Nanobody design against a DUF4939 domain-containing protein from Salvator merianae

Target, the DUF4939 domain-containing protein: MRGCPEHAAGDHHPPMTSQEKPTPKLLLLPEKFDGSRDQLPAFLAQAQLYMQLRPEDFPSDHVKVAFLIGHLTGPAAKWAMPYLLQPSPLLANLNGFMQAMRETWGDPVQAETANRQVR

Starting nanobody, the binder: QVQLVESGGGSVQAGGSLRLSCAASGSIFSIYVMGWYRQAPGKQRELVAAIDSDGDTYYADFVKGRFTISRDNAKNTVYLQMNSLKPEDTAVYYCKALVQRSPRNFELYSYWGQGTQVTVSS

Structure prediction before any mutation:
Amino acid sequence: MRGCPEHAAGDHHPPMTSQEKPTPKLLLLPEKFDGSRDQLPAFLAQAQLYMQLRPEDFPSDHVKVAFLIGHLTGPAAKWAMPYLLQPSPLLANLNGFMQAMRETWGDPVQAETANRQVR
Amino acid sequence: QVQLVESGGGSVQAGGSLRLSCAASGSIFSIYVMGWYRQAPGKQRELVAAIDSDGDTYYADFVKGRFTISRDNAKNTVYLQMNSLKPEDTAVYYCKALVQRSPRNFELYSYWGQGTQVTVSS
């Protein structure tokens, strides 16, 4: 099903237009991620599901990356802070930002086998 | 809609101290992060220090141990305490804030102050 709002009427996408149906339990905000490596896959999966269920609240990768960073704490928040504050193309690239998190906090075996992050 | 006002700049002798302030006002739900940048003549603007809403801090390597960033959330104000100042710290210092303007819109809006001059004499 295509979620095409009446785009032709104007460039308005108020974040408040999506009134959700009776509260499904799948709409919980993700727990903040503190850098615990075993929690990274669950954190990313929960954050992606949350955003997928509310597409009108997440109109761009820039907003999606900001959402992820807002749910980081402790060491993970400190790691992410330069991305917010210096020019980084990853702020506009959700998949790239999530991959940077996997390279930093993910399974060392997966990071080693899947990945050329230094290049 | 959101305004950042810096203060506390000025001239000081090497080894001295200054405290910069940056107050944010306007349509603010939350300030995700505030930071200080500096730009010396002929150089690129560079991040100095930052602090997020939880109080987590980041410092550039060149300022470690001399500068301290802090935040007063009730006043939407960030401070940069600068100690042991050196002539190479001479620059215009800019405040930046990344602001969420409503609780259900996670878009971050970037705001800059006008800058405050810091001059450190030998």

The site is a mostly helical surface with many nonpolar side chains. At the start, the binder's CDR2 loop lies against target Lys78, Met81 and Leu85, with framework residues Tyr37 and Leu47 also meeting Leu85. Its CDR3 loop covers target Phe58, Val63, Ala66, Phe67 and Leu84, while CDR1 reaches target Gly70, Met81 and Leu85. Residues are numbered sequentially along each chain, not by an antibody scheme.

All structures and binding effects here are computed, not measured. Each round mutates the best design so far, called the current lead, and is judged against it.

Round 1. Could Ala50Arg + Arg104Lys boost the binder's predicted affinity for the target?

Result: No, predicted binding drops sharply. Binder Ala50, in CDR2, rests against target Leu85, while Arg104, in CDR3, only grazes target Asp57. The variant cannot be placed reliably on the target, so its contacts are unknown. A long, charged arginine may not fit where a methyl group met a leucine, but the two mutations are not tested separately. The starting design remains the lead.

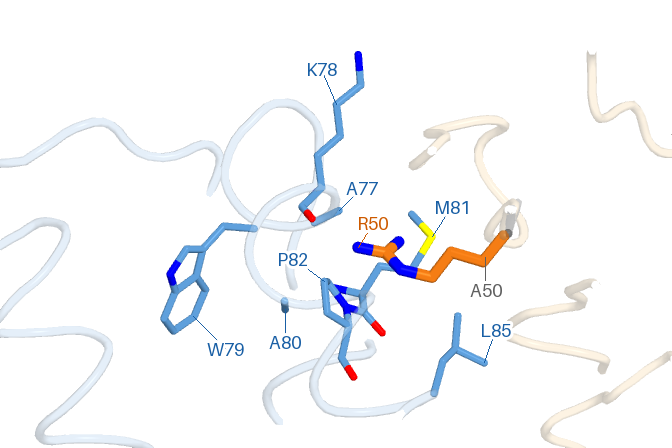
Ala50Arg, with the variant laid onto the earlier pose, showing the old side chain in gray, the new one in orange and target residues including Met81, Pro82 and Leu85 in blue. The close-ups each come from a single predicted structure, whose polar contacts are dashed; some don't hold up in repeat predictions, and the text doesn't count them.

Round 2. Before Asp52Lys goes on an order sheet, is it predicted to hurt binding or help it?

Result: Predicted binding suffers badly. Binder Asp52, in CDR2, sits against target Met81, and with lysine there no dependable complex emerges. The longer, positively charged side chain may be hard to accommodate beside the methionine. The mutation is dropped.

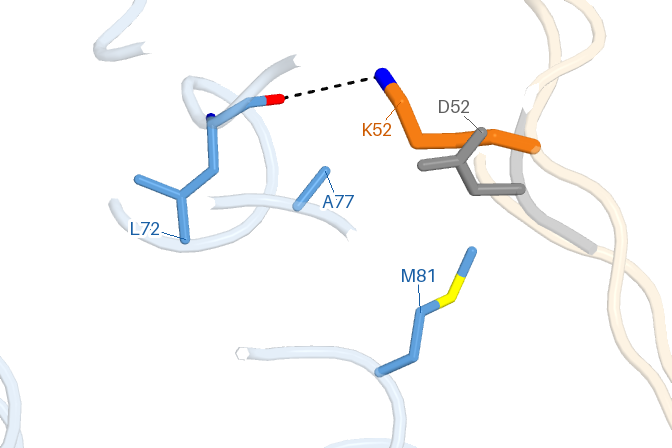
Asp52Lys with target Leu72, Ala77 and Met81.

Round 3. Is Asp56Leu + Leu98Ile expected to give the target a stronger partner than the current lead?

Result: No, a roughly equivalent one, as modelled. In CDR2, binder Asp56 touches target Lys78, and leucine keeps that contact while also reaching target Ala77 and Met81. In CDR3, isoleucine at position 98 meets target Leu84 just as leucine does. Binder Val33 loses its contact with target Met81, so gains and losses may cancel. Neither mutation is kept.

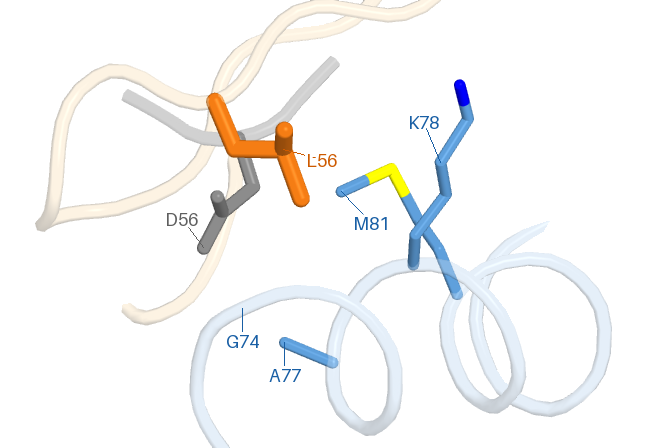
Asp56Leu with target Gly74, Ala77, Lys78 and Met81.

Round 4. Is the nanobody predicted to bind the target better with Asp52Glu + Leu108Tyr?

Result: No, predicted binding is far worse. In the lead, binder Asp52 meets target Met81, and binder Leu108, in CDR3, lies on target Ala66. The variant's position on the target is uncertain. Both replacements are larger, so crowding at either spot is plausible, but neither can be singled out. The lead is unchanged.

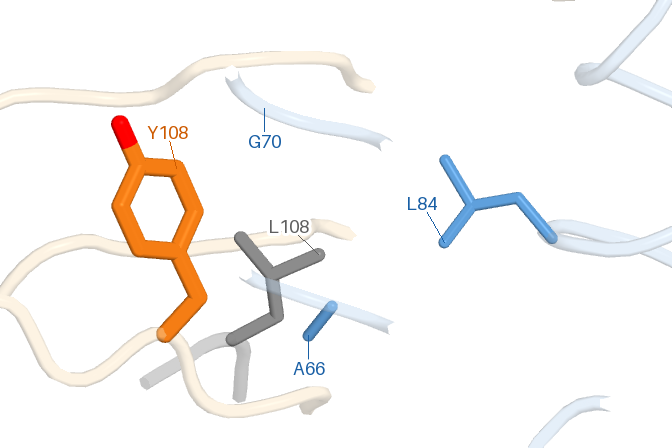
Leu108Tyr with target Ala66, Gly70 and Leu84.

Round 5. Is Ala50Asn + Glu107Met expected to improve binding, or to be a liability?

Result: It is predicted to be a serious liability. Binder Ala50 touches target Leu85 in the lead, and binder Glu107, in CDR3, touches target Val63. No trustworthy structure shows what replaces these contacts. A polar amide may suit the leucine poorly, or methionine may upset the placement of CDR3. Both mutations are discarded.

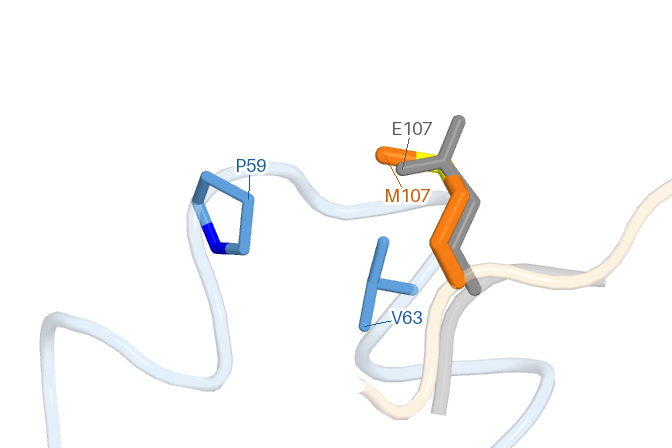
Glu107Met with target Pro59 and Val63.

Round 6. Relative to the current lead, would Asp52Asn be expected to raise or lower binding?

Result: It is expected to raise it. Asparagine keeps the size of this CDR2 residue and its contact with target Met81, but removes the negative charge. Nearby, binder Asp56 leaves target Lys78 for Thr73 and Ala77 and forms a hydrogen bond to the backbone of target Gly74. Binder Val33 and Ala50 lose touch with target Met81 and Leu85, respectively. A plausible reason for the gain is that a neutral amide is easier to bury against methionine than a carboxylate. Asp52Asn is carried forward.

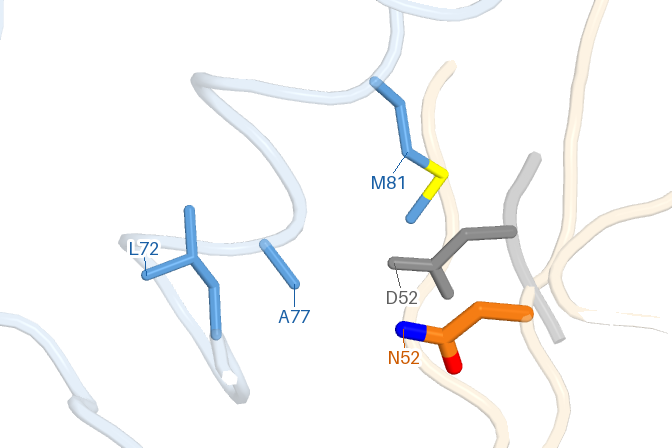
Asp52Asn with target Leu72, Ala77 and Met81.

Round 7. Could Tyr32His + Leu98Trp boost predicted affinity for the target?

Result: Yes, predicted binding rises. In CDR1, binder Tyr32 lies against target Gly70, which histidine only brushes. In CDR3, binder Leu98 by now touches target Leu84 and Leu85, and tryptophan meets both with a much broader side chain.

The nanobody also shifts on the target. Binder Val33 moves from target Leu85 to Leu84, binder Ala50 regains Leu85, and binder Asp54 gains a hydrogen bond to target Thr73. Binder Tyr37 stops packing against target Leu85, and binder Leu47 leaves target Gln86. The indole ring may cover the leucines better, though either mutation could drive the gain. Both are carried forward.

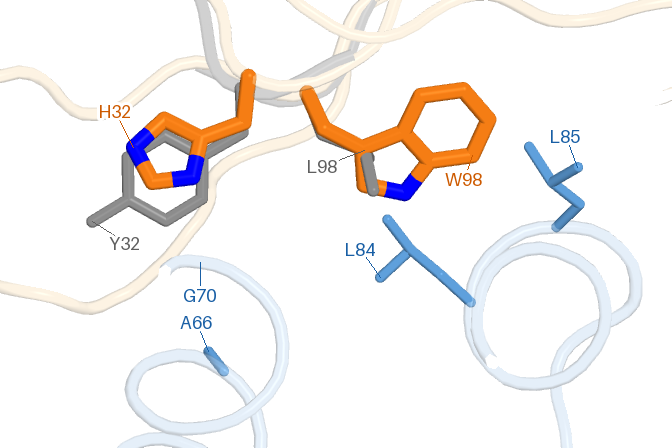
Leu98Trp and Tyr32His with target Ala66, Gly70, Leu84 and Leu85.

Round 8. Before Asp54Tyr + Phe106Val is ordered, is it predicted to hurt binding or help it?

Result: Predicted binding suffers greatly. Binder Asp54, in CDR2, forms a salt bridge with target Lys32 and a hydrogen bond with target Thr73, whereas tyrosine offers only a hydrogen bond to that lysine. In CDR3, valine still touches target Phe58 and Phe67, but lacks the aromatic ring of binder Phe106. Binder Leu47 regains target Gln86. The lost charge pair, the smaller nonpolar surface or both could explain the drop. Neither mutation is kept.

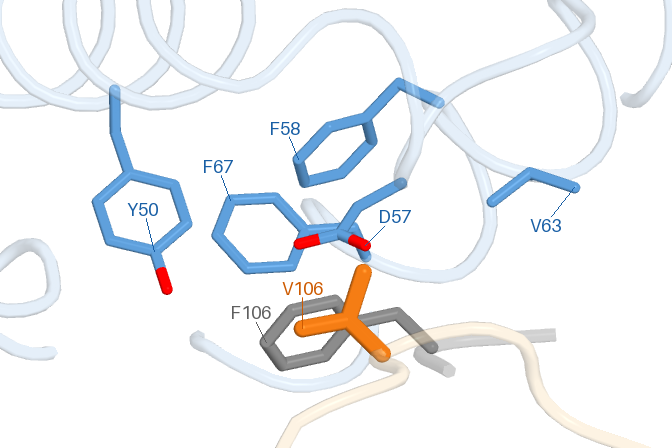
Phe106Val with target Tyr50, Phe58, Val63 and Phe67.

Round 9. Is Tyr58Arg + Ser110Glu expected to give the target a stronger partner than the current lead?

Result: Yes, a stronger partner, as modelled. In CDR2, binder Tyr58 spans target Met81, Pro82 and Leu85, while arginine keeps only Pro82. In CDR3, binder Ser110 has no lasting contact, and glutamate just skims target Pro87.

These local changes hardly explain the gain, which may arise nearby. Binder Lys96 and Trp98 each form a new hydrogen bond to the backbone of target Leu84, and Trp98 trades target Leu85 for Pro87. Carbonyls near the end of a helix are often free to accept such bonds. Which mutation brings this about is unknown, and both are carried forward.

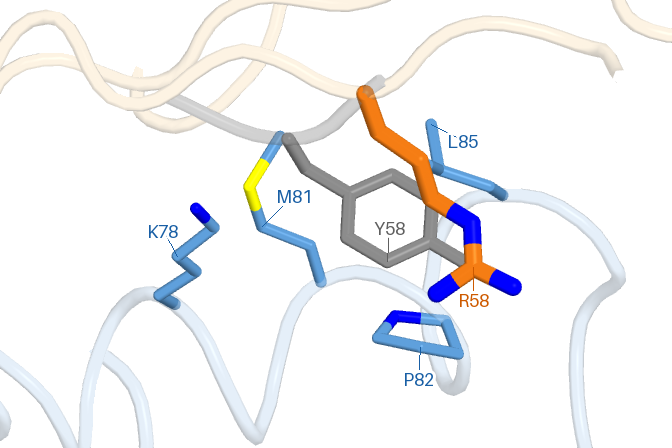
Tyr58Arg with target Lys78, Met81, Pro82 and Leu85.

Round 10. Is the nanobody predicted to bind the target better with Leu108Ala?

Result: No, predicted binding is much worse. Binder Leu108 covers target Ala66. Alanine gives up that contact, although its backbone forms a hydrogen bond with target His62. Binder Trp98 also loses target Pro87, and binder Glu107 loses its contact with target His62. A methyl group is probably too short to fill the space above the small target alanine. Leucine stays.

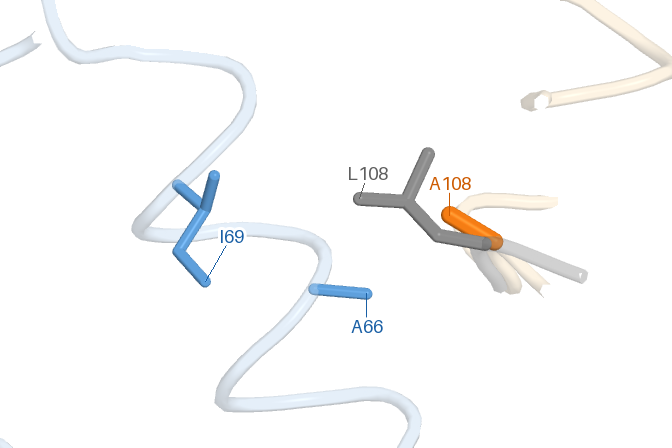
Leu108Ala with target Ala66 and Ile69.

Round 11. Is Glu107Pro expected to improve binding, or to be a liability?

Result: It is a major liability for computed binding. Binder Glu107 lies along target His62 and Val63, while proline touches target Phe58 and Val63. Other contacts rearrange: binder Trp98 leaves target Pro87 for His62 and Ala66, and binder Leu108 reaches target Gly70. Binder Phe106 loses target Phe58, and binder Asp54 loses its hydrogen bond to target Thr73. Proline restricts the backbone and may bend CDR3 into a less suitable shape. The mutation is dropped.

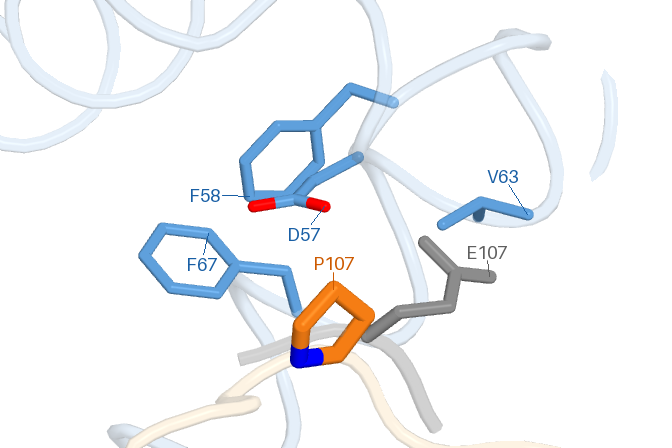
Glu107Pro, with the old binder laid onto the new pose, beside target Asp57, Phe58, Val63 and Phe67.

Round 12. Relative to the current lead, would Phe106Ile be expected to raise or lower binding?

Result: It is expected to lower it steeply. Binder Phe106 nestles among target Leu29, Phe58 and Phe67. Isoleucine keeps both phenylalanines but exchanges Leu29 for target Tyr50. Binder Trp98 and Glu107 also lose target Pro87 and His62, respectively. This cluster seems to prefer a flat aromatic ring to a branched aliphatic chain, which would also fit the valine variant in round 8. Phenylalanine stays.

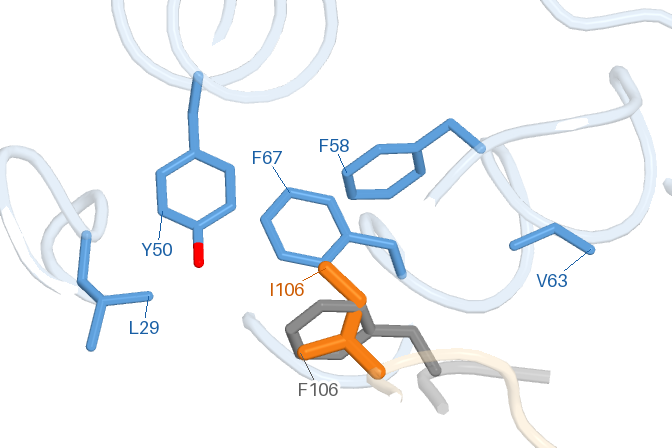
Phe106Ile with target Leu29, Tyr50, Phe58, Val63 and Phe67.

Round 13. Could Asp54Pro + Arg58Lys boost predicted affinity for the target?

Result: No, predicted binding falls. Binder Asp54 now forms hydrogen bonds with target Thr73 and the backbone of target Gly74, while proline makes no consistent contact. Lysine at binder position 58 touches target Met81 and Leu85 as well as the Pro82 that arginine meets. The lost hydrogen bonds may outweigh the added packing, though the two effects are not separated. The lead is unchanged.

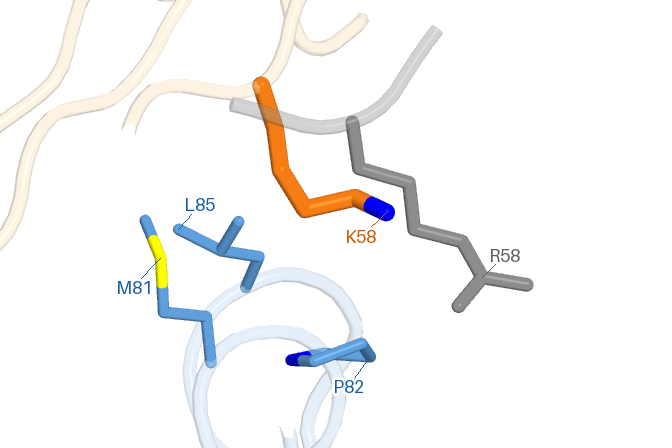
Arg58Lys with target Met81, Pro82 and Leu85.

Round 14. Before Asn52Ile goes on an order sheet, is it predicted to hurt binding or help it?

Result: Predicted binding suffers severely. Isoleucine keeps the contact that binder Asn52 makes with target Met81 and adds target Ala77, but binder Asp54 loses its hydrogen bond to target Thr73. A branched, nonpolar side chain may distort a CDR2 turn that the small amide supports. Asparagine stays.

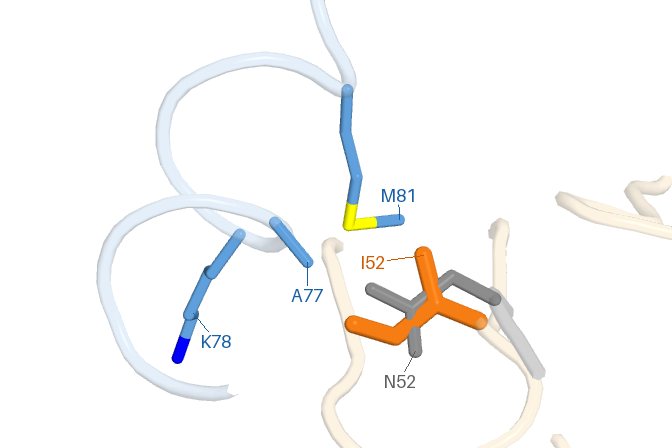
Asn52Ile with target Ala77, Lys78 and Met81.

Round 15. Is Asn52Trp expected to give the target a stronger partner than the current lead?

Result: No, a far weaker one, as modelled. Binder Asn52 fits against target Met81, but the tryptophan variant finds no convincing placement. The indole is probably too bulky for this position. The mutation is dropped.

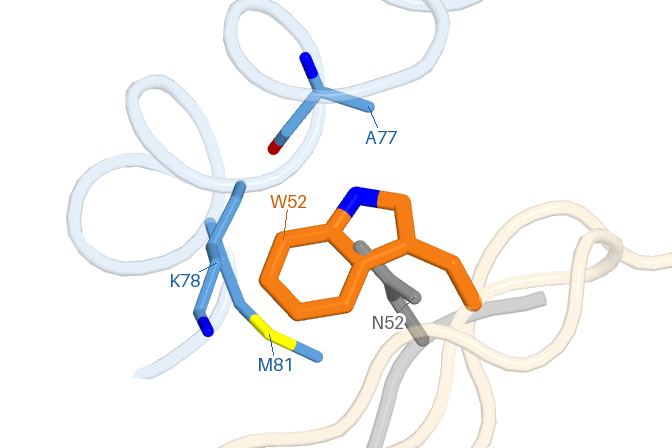
Asn52Trp with target Ala77, Lys78 and Met81.

The best design overall is the lead from round 9, carrying Tyr32His + Asp52Asn + Tyr58Arg + Leu98Trp + Ser110Glu. It is predicted to bind far better than the starting nanobody, and its interface is modelled with confidence.

Final nanobody: QVQLVESGGGSVQAGGSLRLSCAASGSIFSIHVMGWYRQAPGKQRELVAAINSDGDTRYADFVKGRFTISRDNAKNTVYLQMNSLKPEDTAVYYCKAWVQRSPRNFELYEYWGQGTQVTVSS

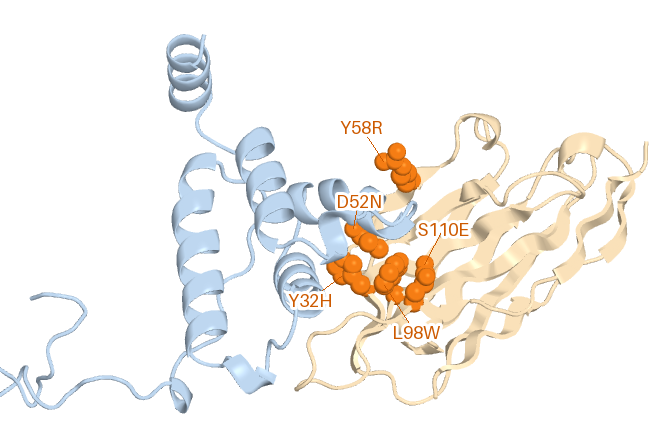
The whole final complex, with the target in pale blue, the binder in pale orange and the side chains that differ from the start as orange spheres.

The predictions favor a binder whose CDR3 covers the target's nonpolar surface. That means an aromatic Phe106 against target Leu29, Phe58 and Phe67, Glu107 along target His62 and Val63, and a leucine-sized residue at 108 over target Ala66. Binder Trp98 lies against target Leu84, Pro87 and Leu91, and joins binder Lys96 in hydrogen bonding to the Leu84 backbone.

In CDR2, they favor a small, neutral, polar asparagine at 52 beside target Met81. Less directly, they support keeping Asp54 for its bonds to target Thr73 and Gly74, and a small Ala50 that meets target Leu85 alongside framework Tyr37 and Leu47. Binder His32, which ends up on target Ile69, is favored only as a pair with Trp98, and the same holds for binder Arg58 with Glu110.

The changes they most clearly advise against are long, bulky or branched nonpolar side chains at binder position 52, loss of the ring at 106, proline at 107 and trimming to alanine at 108. Enlarging binder Ala50 or replacing Asp54 also looks risky, although each is tried only alongside another mutation.